The target was a hemerythrin-like domain-containing protein from Desulfovibrionaceae.

Target sequence: MNRIEWHDGLNLGIKEIDEQHKALIGMVNDVLAAFEKGGEVSAIDDLLRKLKEYAVTHFNAEEAYMGKIEYPQFSEHRQQHAALKNSVKSLQAARFHQEQVTAQEIKDLLTKWLVEHILRYDYKIVEFVK

Starting minibinder sequence: SEEEDAGLSPEERELRRRKERVRQRRLRRGRRKRDANEAAIDRLRRQGMPPAEVEQEDSRRVAALWQEEVRFFRRLRAADPREVEAMERELAQ

Structure prediction before any mutation:
């Protein structure tokens, strides 16, 4: 089973952001499930496009929150968001060029892309406001 | 919050507070481990390890830490006071 399991350590305590993180993990799992089932290339790529579009919305919401609270590491955190968006673009490019990409490689990339970001960078926002 | 505390016994409120402290401590430990893993991967890359091997080691470390966290937070959710005390001792290491 190639899925990312939500755990309570991912809850930051910021309701809108937590809801968006849950939605993003759900969208990642939709990608993984479609890929594992051998779904149509266009359907998998459509899910990746939707994931990226929602991630942009989510990062904008985080950046607005960071601005509201005057988070001192705002610039560094925004650079991480850009790097994460580029990682998804790279995955899309690999699929467009029909490079061999396994379900495990997608899971590893998206786990690092999303879960590592939440637990390394987003949580520092929570520590600042506490 | 005051609303979440409504209807909880004093013991239930204390358990919730203890669990939150355990949660925060585990998250800080995890962030330190992630920083250490990233530094280790950067070192392997600078030492000339082939890129595919670097990626495999990075993925191994990410997956291992992730699995530890899933098990830990699942355990914490279900923990009674004795289990929370055990978890506190483990984190004191």
């Amino acid at each position: 089973m190639n899925r990312i399991e939500w755990h309570d350590g991912l809850n930051l305590g910021i309701k809108e952001i937590d809801e968006q993180h849950k939605a993003l993990i759900g969208m990642v799992n939709d990608v993984l499930a479609a890929f594992e089932k051998g779904g149509e290339v266009s359907a998998i790529d459509d899910l990746l496009r939707k994931l990226k579009e929602y991630a942009v919305t989510h990062f904008n919401a985080e950046e607005a929150y960071m601005g509201k609270i005057e988070y001192p590491q705002f610039s560094e955190h925004r650079q991480q968001h850009a790097a994460l968006k580029n990682s998804v673009k790279s995955l899309q490019a690999a699929r467009f060029h029909q490079e061999q990409v396994t379900a495990q490689e997608i899971k590893d990339l998206l786990t690092k892309w999303l879960v590592e970001h939440i637990l390394r960078y987003d949580y520092k926002i929570v520590e600042f406001v506490k | 919050s005051e609303e979440e505390d409504a209807g909880l016994s004093p013991e239930e409120r204390e358990l919730r507070r203890r669990k939150e402290r355990v949660r925060q401590r585990r998250l800080r430990r995890g962030r330190r481990k992630r920083d250490a893993n990233e530094a280790a991967i950067d070192r392997l890359r600078r030492q000339g390890m082939p890129p595919a091997e670097v990626e495999q080691e990075d993925s191994r470390r990410v997956a291992a830490l992730w699995q530890e966290e899933v098990r830990f937070f699942r355990r914490l959710r279900a923990a009674d006071p004795r289990e929370v005390e055990a978890m506190e001792r483990e984190l004191a290491q």

Every structure and binding outcome described here came from computation, and none from experimental measurement.

## Mutant 1: positions 31, 34 and 74

The binder bearing arginine 31 to phenylalanine, arginine 34 to leucine and arginine 74 to glutamate was predicted to stick to the target far better than the starting design. The arginines had formed salt bridges with the target's Glu127, Glu116 and Glu5, respectively. In their place, Phe31 met target Leu119, Leu34 lay against target Val115 and Leu119, and Glu74 touched target His7 while approaching the like charge of Glu5.

Covering nonpolar surface probably outweighed the lost salt bridges, which often contribute little when exposed to water, although no single swap could be credited. All three were carried forward as the working design.

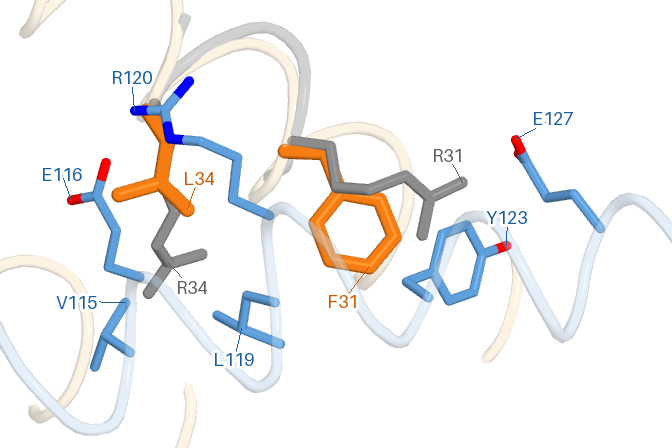
Arginine 34 to leucine and arginine 31 to phenylalanine, with old side chains in gray, new ones in orange and target residues, including Val115, Leu119 and Tyr123, in blue. The close-ups each come from a single predicted structure, whose polar contacts are dashed; some don't hold up in repeat predictions, and the text doesn't count them.

## Mutant 2: position 66

Adding tryptophan 66 to methionine was expected to make binding far weaker. Trp66 had contacted the target's Trp6, Leu10, Thr111, Val115 and Leu119 and hydrogen-bonded to the backbone of Glu5. With methionine, the binder could not be placed reliably on the target, plausibly because this side chain lacks both the broad ring and its hydrogen-bond donor. Trp66 was retained.

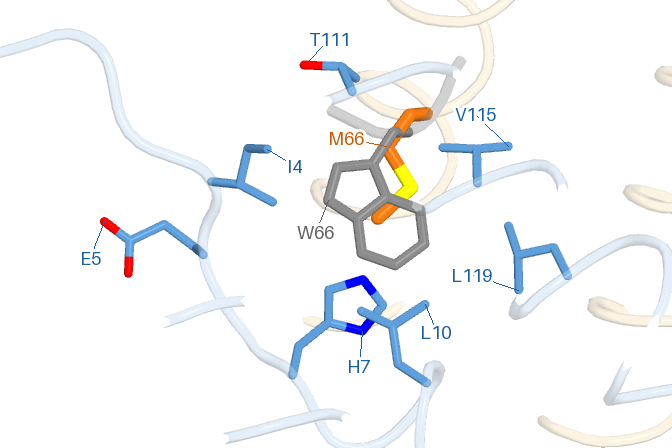
Tryptophan 66 to methionine, shown with target Glu5, Leu10, Val115 and Leu119.

## Mutant 3: positions 66, 70 and 73

Computationally, the binder carrying tryptophan 66 to arginine, valine 70 to leucine and phenylalanine 73 to leucine bound far less favorably than the working design. Val70 had rested against target Glu5, and Phe73 against target His7, Gly9 and Leu10, but the mutant gave no trustworthy arrangement for comparison. A charge in the largely nonpolar site of Trp66 was a likely liability, though its effect could not be separated from the others. None was kept.

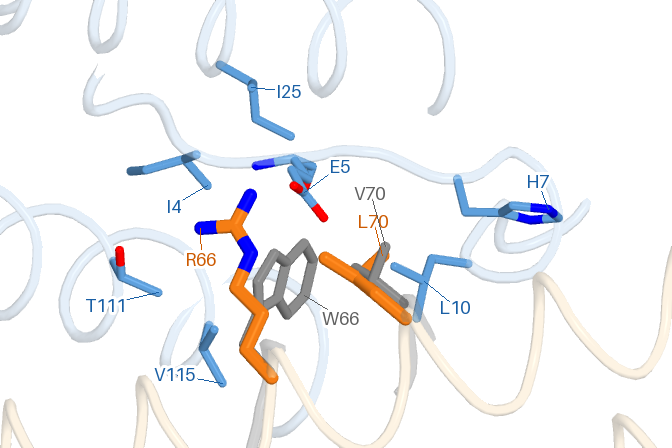
Tryptophan 66 to arginine and valine 70 to leucine, laid onto the earlier design's pose beside target Glu5, Leu10 and Val115.

## Mutant 4: position 69

The binder bearing glutamate 69 to leucine was predicted to hold the target better than the working design. Glu69 had only grazed target Leu10, whereas leucine settled against both Leu10 and Leu119. Nearby, the binder's Leu65 gained contact with target Leu119, Trp66 with target Ile118, and Val70 with target His7. Replacing a carboxylate with a hydrocarbon side chain appeared to extend the hydrophobic patch around the tryptophan. Leu69 joined the working design.

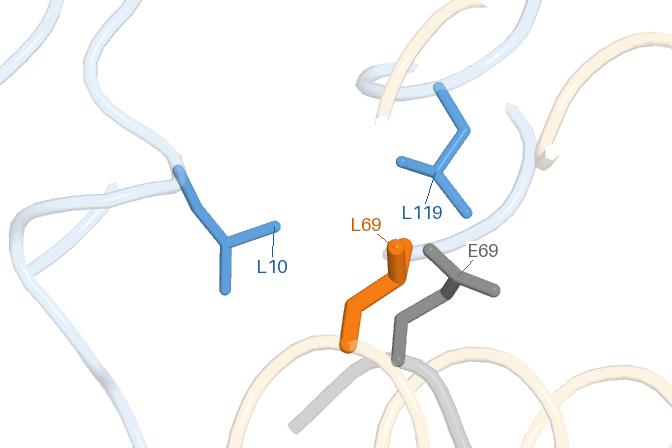
Glutamate 69 to leucine beside target Leu10 and Leu119.

## Mutant 5: position 62

Swapping valine 62 to alanine was expected to leave binding essentially unchanged. Valine had touched the target's Lys112, Val115 and Glu116, while alanine reached only Val115. The lost contacts, both with flexible charged residues, apparently added little. The working design kept Val62.

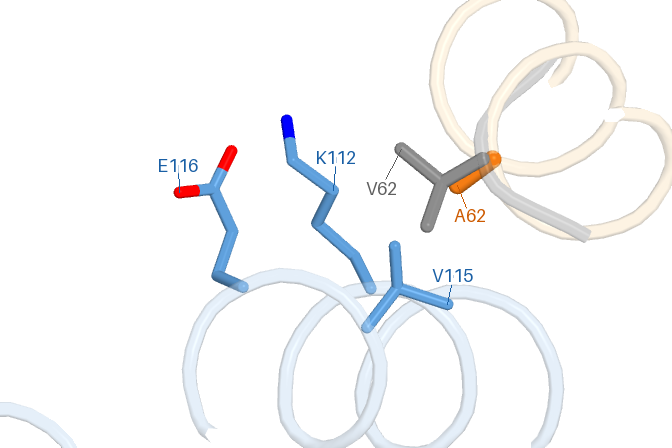
Valine 62 to alanine with target Lys112, Val115 and Glu116.

## Mutant 6: positions 20, 23 and 65

In the model, the binder carrying glutamate 20 to arginine, arginine 23 to methionine and leucine 65 to arginine bound much less favorably than the working design. Arg20 reached target Asp8 from a position that had made no stable contact. Met23 touched target His7 and Gly9 but lacked the hydrogen bonds that arginine had donated to the backbone of Gly9 and Asn11, and Arg65 gave up the leucine's contact with target Leu119.

The binder also shifted, and its Trp66 lost the hydrogen bond to target Glu5 and the contacts with target Trp6 and Leu10. This disturbance may have explained the decline, but could not be traced to one swap. All three were discarded.

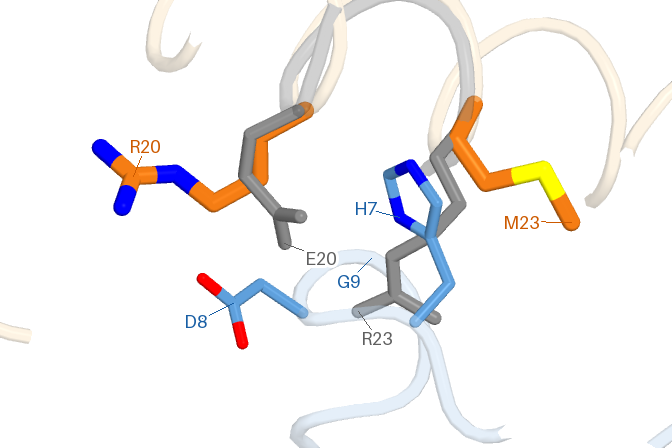
Arginine 23 to methionine and glutamate 20 to arginine near target His7, Asp8 and Gly9, with the old binder laid onto the new pose.

## Mutant 7: position 66

The binder bearing tryptophan 66 to methionine, now alongside Leu69, was predicted to stick far worse than the working design. This time the complex could be examined. Methionine kept contact with the target's Trp6, Leu10 and Val115, but not with Ile4, Ile25, Ile118 or Leu119, and the hydrogen bond to the Glu5 backbone disappeared. Hydrophobic character alone therefore seemed insufficient for this pocket, and the swap was dropped.

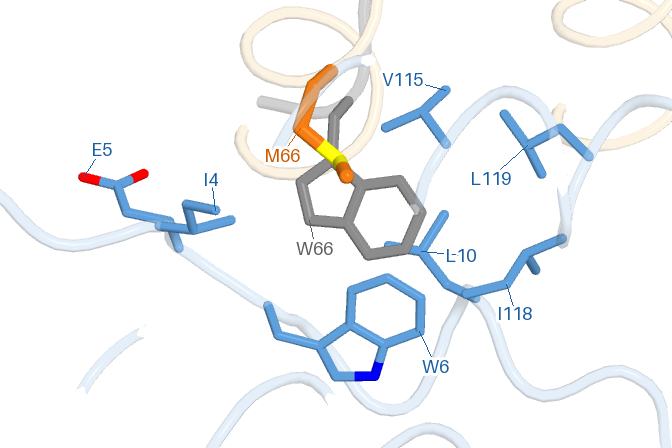
Tryptophan 66 to methionine among target Trp6, Leu10, Val115 and Ile118.

## Mutant 8: position 63

Adding alanine 63 to proline made no appreciable difference to predicted binding. Proline lay against target Thr111, which alanine had only brushed. The binder's Leu34 gained contact with target Val115, while its Leu65 lost target Leu119. Proline usually strains a helix, but no net penalty was apparent here. Ala63 remained.

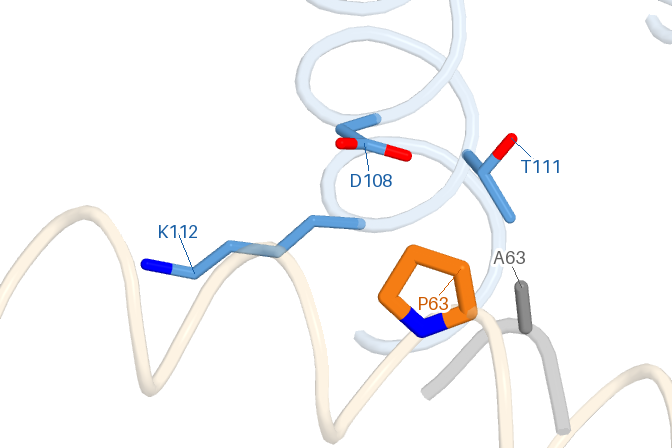
Alanine 63 to proline near target Asp108, Thr111 and Lys112.

## Mutant 9: position 59

Computationally, the binder carrying serine 59 to aspartate bound less favorably than the working design. Serine had hydrogen-bonded to target Asp108, and aspartate stayed against that residue without the bond. The binder's Leu65 and Val70 also lost their respective contacts with target Leu119 and His7. Repulsion between neighboring carboxylates was a reasonable explanation, and Ser59 was kept.

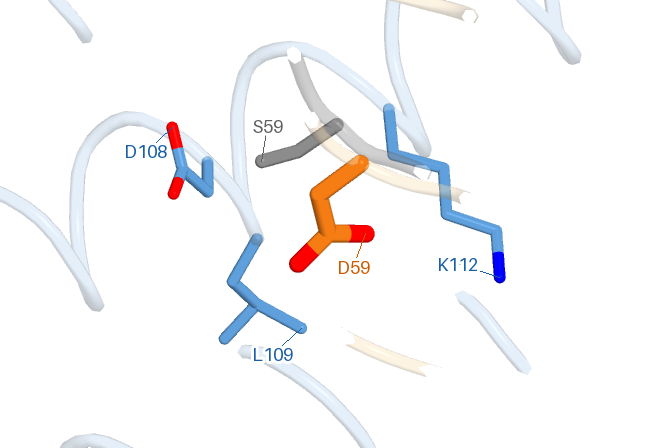
Serine 59 to aspartate with target Asp108, Leu109 and Lys112.

## Mutant 10: position 66

The binder bearing tryptophan 66 to isoleucine was predicted to adhere far worse than the working design. Isoleucine made only a glancing contact with target Glu5, its short, branched side chain apparently unable to reach into the pocket. The losses spread, as the binder's Leu65 and Leu69 parted from target Leu119 and its Phe31 from target Tyr123. The swap was not adopted.

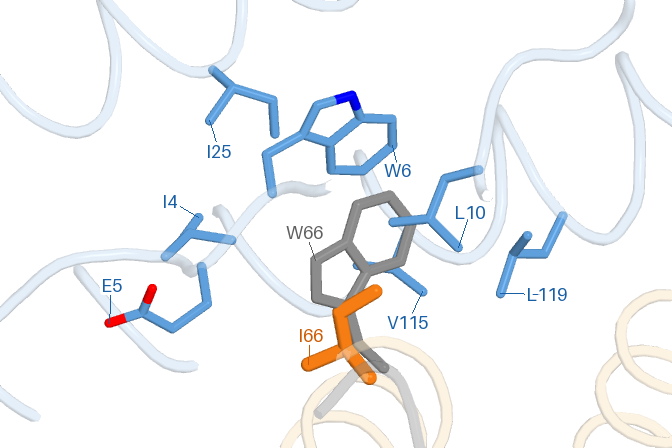
Tryptophan 66 to isoleucine with target Ile4, Glu5, Trp6 and Ile25.

## Mutant 11: position 70

Swapping valine 70 to methionine was expected to weaken binding. Valine had contacted target Glu5 and His7, whereas methionine touched Glu5 and Leu10. At the same time, the binder's Trp66 lost contact with target Trp6 and Ile118. The longer side chain, one helical turn from the tryptophan, may have disturbed the seating of the ring. Val70 stayed.

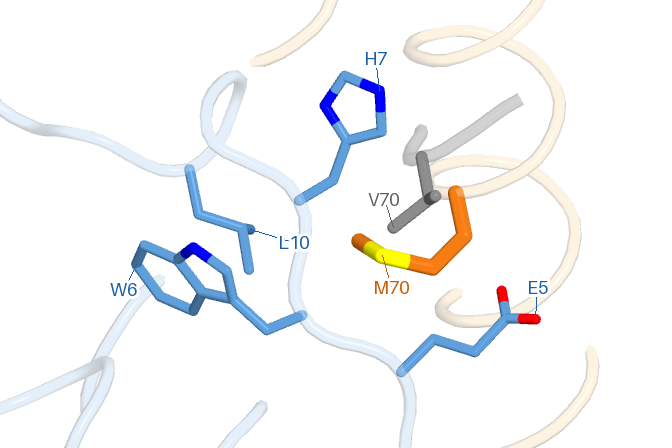
Valine 70 to methionine beside target Glu5, Trp6, His7 and Leu10.

## Mutant 12: positions 27, 59 and 73

The binder carrying leucine 27 to tyrosine, serine 59 to threonine and phenylalanine 73 to tyrosine was computed to bind less favorably than the working design. Tyr27 kept the leucine's contact with target Tyr123 and added Leu10, Leu12 and Leu119. Thr59 touched target Asp108 without serine's hydrogen bond, and Tyr73 reproduced the contacts of phenylalanine. These changes did not clearly explain the decline, although partly burying new hydroxyl groups may have carried a cost. None was carried forward.

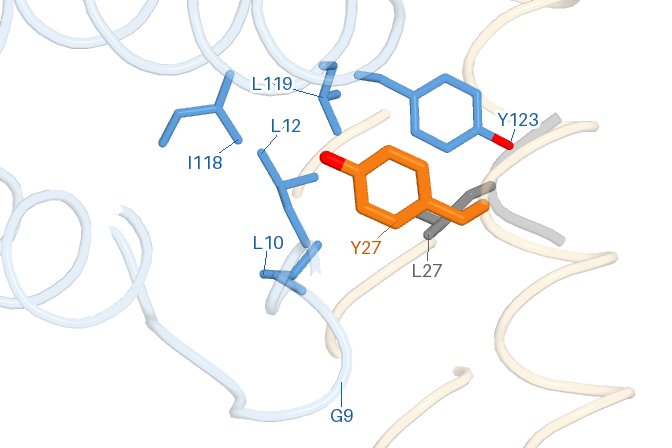
Leucine 27 to tyrosine with target Leu10, Leu12, Leu119 and Tyr123.

## Mutant 13: position 77

The binder bearing arginine 77 to alanine was predicted to stick better than the working design. Both side chains merely skimmed target His7, and elsewhere the binder's Val70 lost contact with that histidine. The contacts thus offered no explanation for the gain. Ala77 entered the working design.

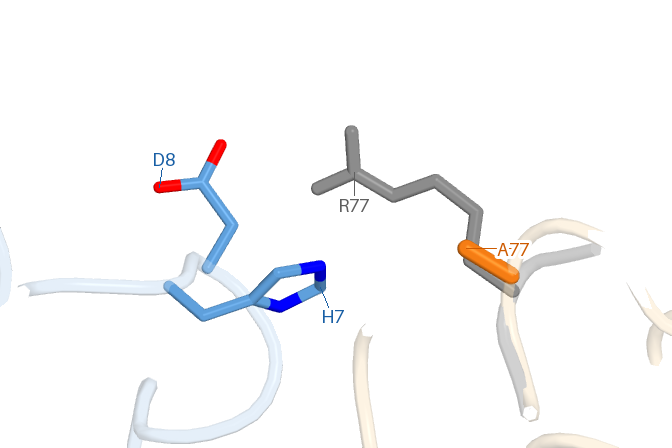
Arginine 77 to alanine near target His7 and Asp8.

## Mutant 14: positions 10, 70 and 73

Adding proline 10 to glutamate, valine 70 to isoleucine and phenylalanine 73 to leucine was expected to make binding weaker. Binder position 10 had no lasting contact with the target in either form. Ile70 extended beyond target Glu5 to Trp6 and His7, and Leu73 kept the neighbors of phenylalanine. As with methionine at position 70, the binder's Trp66 lost target Trp6 and Ile118. This again suggested crowding, although the combined swaps left the cause uncertain. The working design was unchanged.

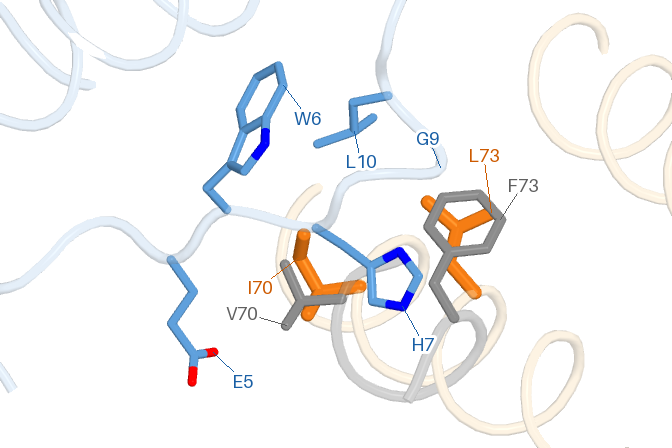
Phenylalanine 73 to leucine and valine 70 to isoleucine beside target Glu5, Trp6, His7, Gly9 and Leu10.

## Mutant 15: position 59

Computationally, the binder carrying serine 59 to lysine bound comparably to the working design. Serine by now touched target Asp108 without a hydrogen bond, and lysine did the same. Despite the opposite charges, no salt bridge formed, which may have been why nothing was gained. Ser59 was retained.

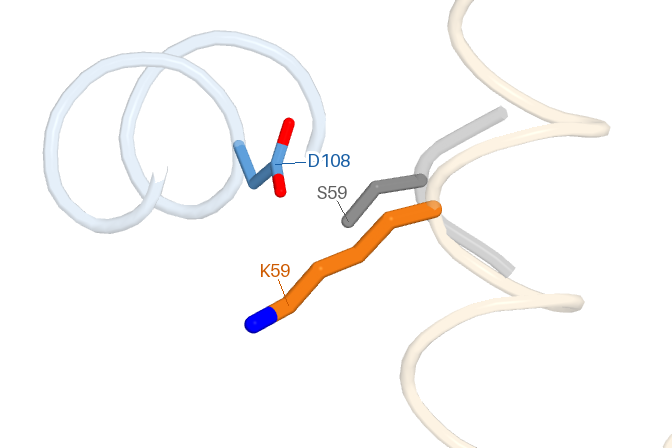
Serine 59 to lysine next to target Asp108.

## Mutant 16: position 66

The binder bearing tryptophan 66 to threonine was predicted to hold the target far worse than the working design. Threonine scarcely reached target Val115 and replaced neither the ring's extensive packing nor its hydrogen bond. The binder's Val62 also lost contact with target Val115, and its Arg71 lost a salt bridge to target Glu5. A small polar residue presumably left the pocket unfilled, and Trp66 was kept.

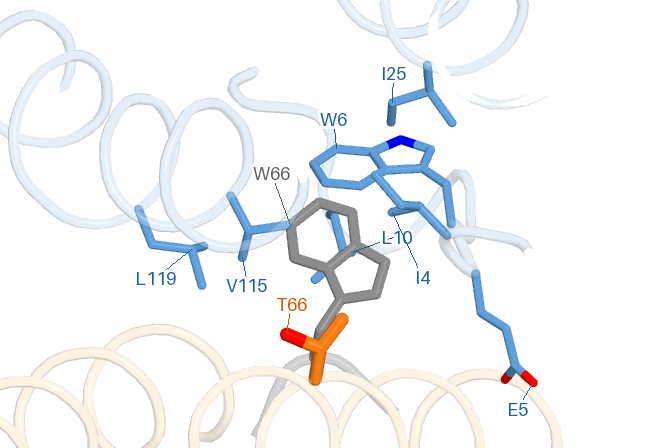
Tryptophan 66 to threonine with target Glu5, Trp6, Leu10 and Val115.

## Mutant 17: position 59

Swapping serine 59 to arginine was expected to leave binding about the same. Arginine reached past target Asp108 to Leu109 and Lys112, but formed no salt bridge. Any benefit of the wider contact may have been offset by restraining a flexible side chain near another positive charge. The swap was not taken up.

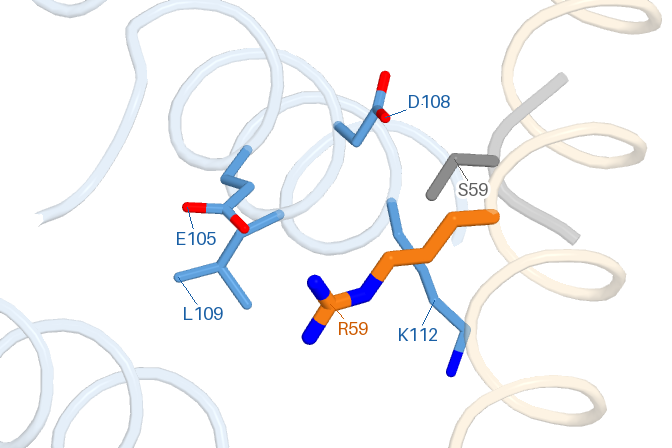
Serine 59 to arginine with target Glu105, Asp108, Leu109 and Lys112.

## Mutant 18: position 74

In the model, the binder carrying glutamate 74 to arginine, a return to the starting residue, bound comparably to the working design. Arginine kept the contact with target His7 and replaced a like-charge approach to target Glu5 with a salt bridge. However, the binder's Arg71 lost its own bridge to Glu5, so one pairing may simply have substituted for another. The result suggested that the gain in mutant 1 had come mainly from positions 31 and 34, without distinguishing between them. Glu74 remained.

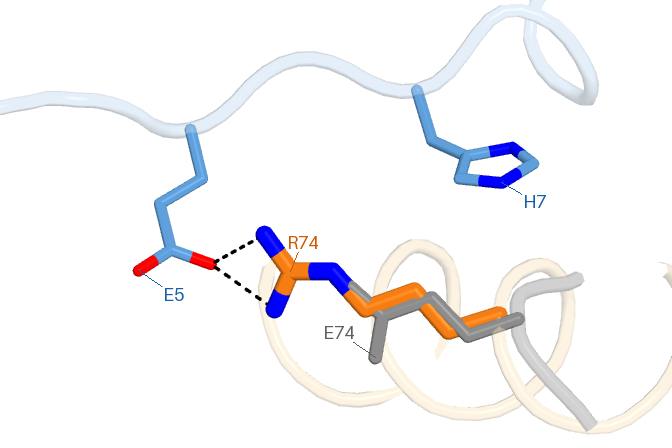
Glutamate 74 to arginine beside target Glu5 and His7.

## Mutant 19: position 23

The binder bearing arginine 23 to histidine was predicted to stick worse than the working design. Histidine preserved the packing and backbone hydrogen bond at target Gly9, but lost the bond to the backbone of Asn11. Arginine's length and multiple donors seemed necessary to span both sites, consistent with the loss of these bonds with methionine in mutant 6. Arg23 was retained.

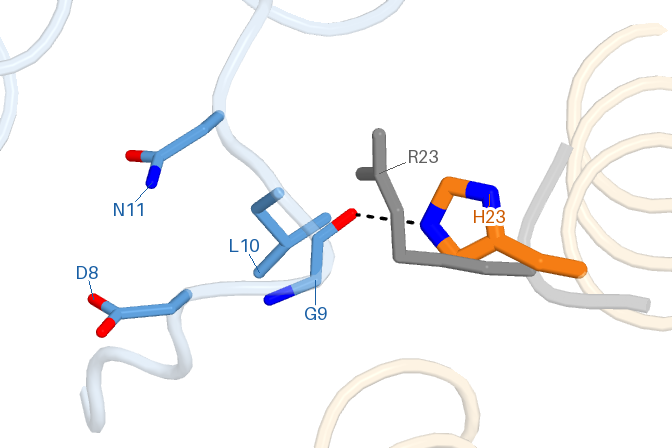
Arginine 23 to histidine near target Asp8, Gly9, Leu10 and Asn11.

## The final design and the target's preferences

The best design overall was mutant 13, which was predicted to bind far better than the start and had a confidently modelled interface. It combined arginine 31 to phenylalanine, arginine 34 to leucine, glutamate 69 to leucine, arginine 74 to glutamate and arginine 77 to alanine.

Final sequence: SEEEDAGLSPEERELRRRKERVRQRRLRRGFRKLDANEAAIDRLRRQGMPPAEVEQEDSRRVAALWQELVRFFERLAAADPREVEAMERELAQ

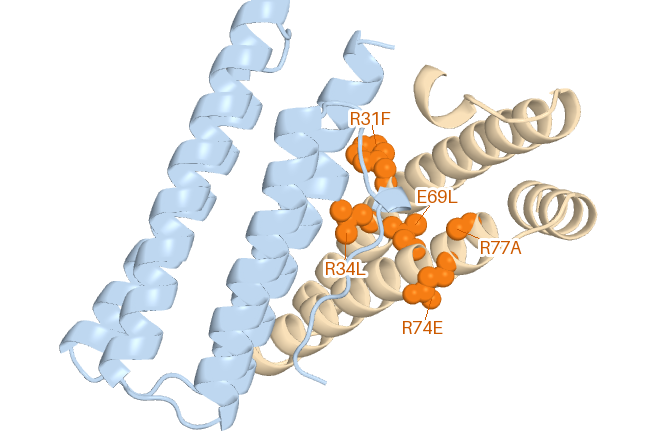
The whole final complex, with the target in pale blue, the binder in pale orange and the side chains that differ from the start as orange spheres.

Above all, the predictions favored tryptophan at binder position 66, where it filled a pocket lined by the target's Ile4, Trp6, Leu10, Ile25, Val115, Ile118 and Leu119 and hydrogen-bonded to the Glu5 backbone. Around it they favored nonpolar side chains, most clearly leucine at 69 against target Leu10 and Leu119. Phe31 and Leu34, introduced together, covered the target helix from Leu119 to Lys124, while Leu65 and Phe73 completed the patch but were never varied alone. At the edges, the models preferred arginine at 23 to bond with the target backbone, and alanine over arginine at 77. The binder's Asp35 and Glu38 paired with target Arg120, and its Asp58 with target Lys112, though these salt bridges went untested.

The predictions argued against replacing Trp66, enlarging Val70, shortening Arg23 or placing an acid at position 59 beside target Asp108. They were largely indifferent to alanine at 62, proline at 63, a basic residue at 59 and the choice of glutamate or arginine at 74.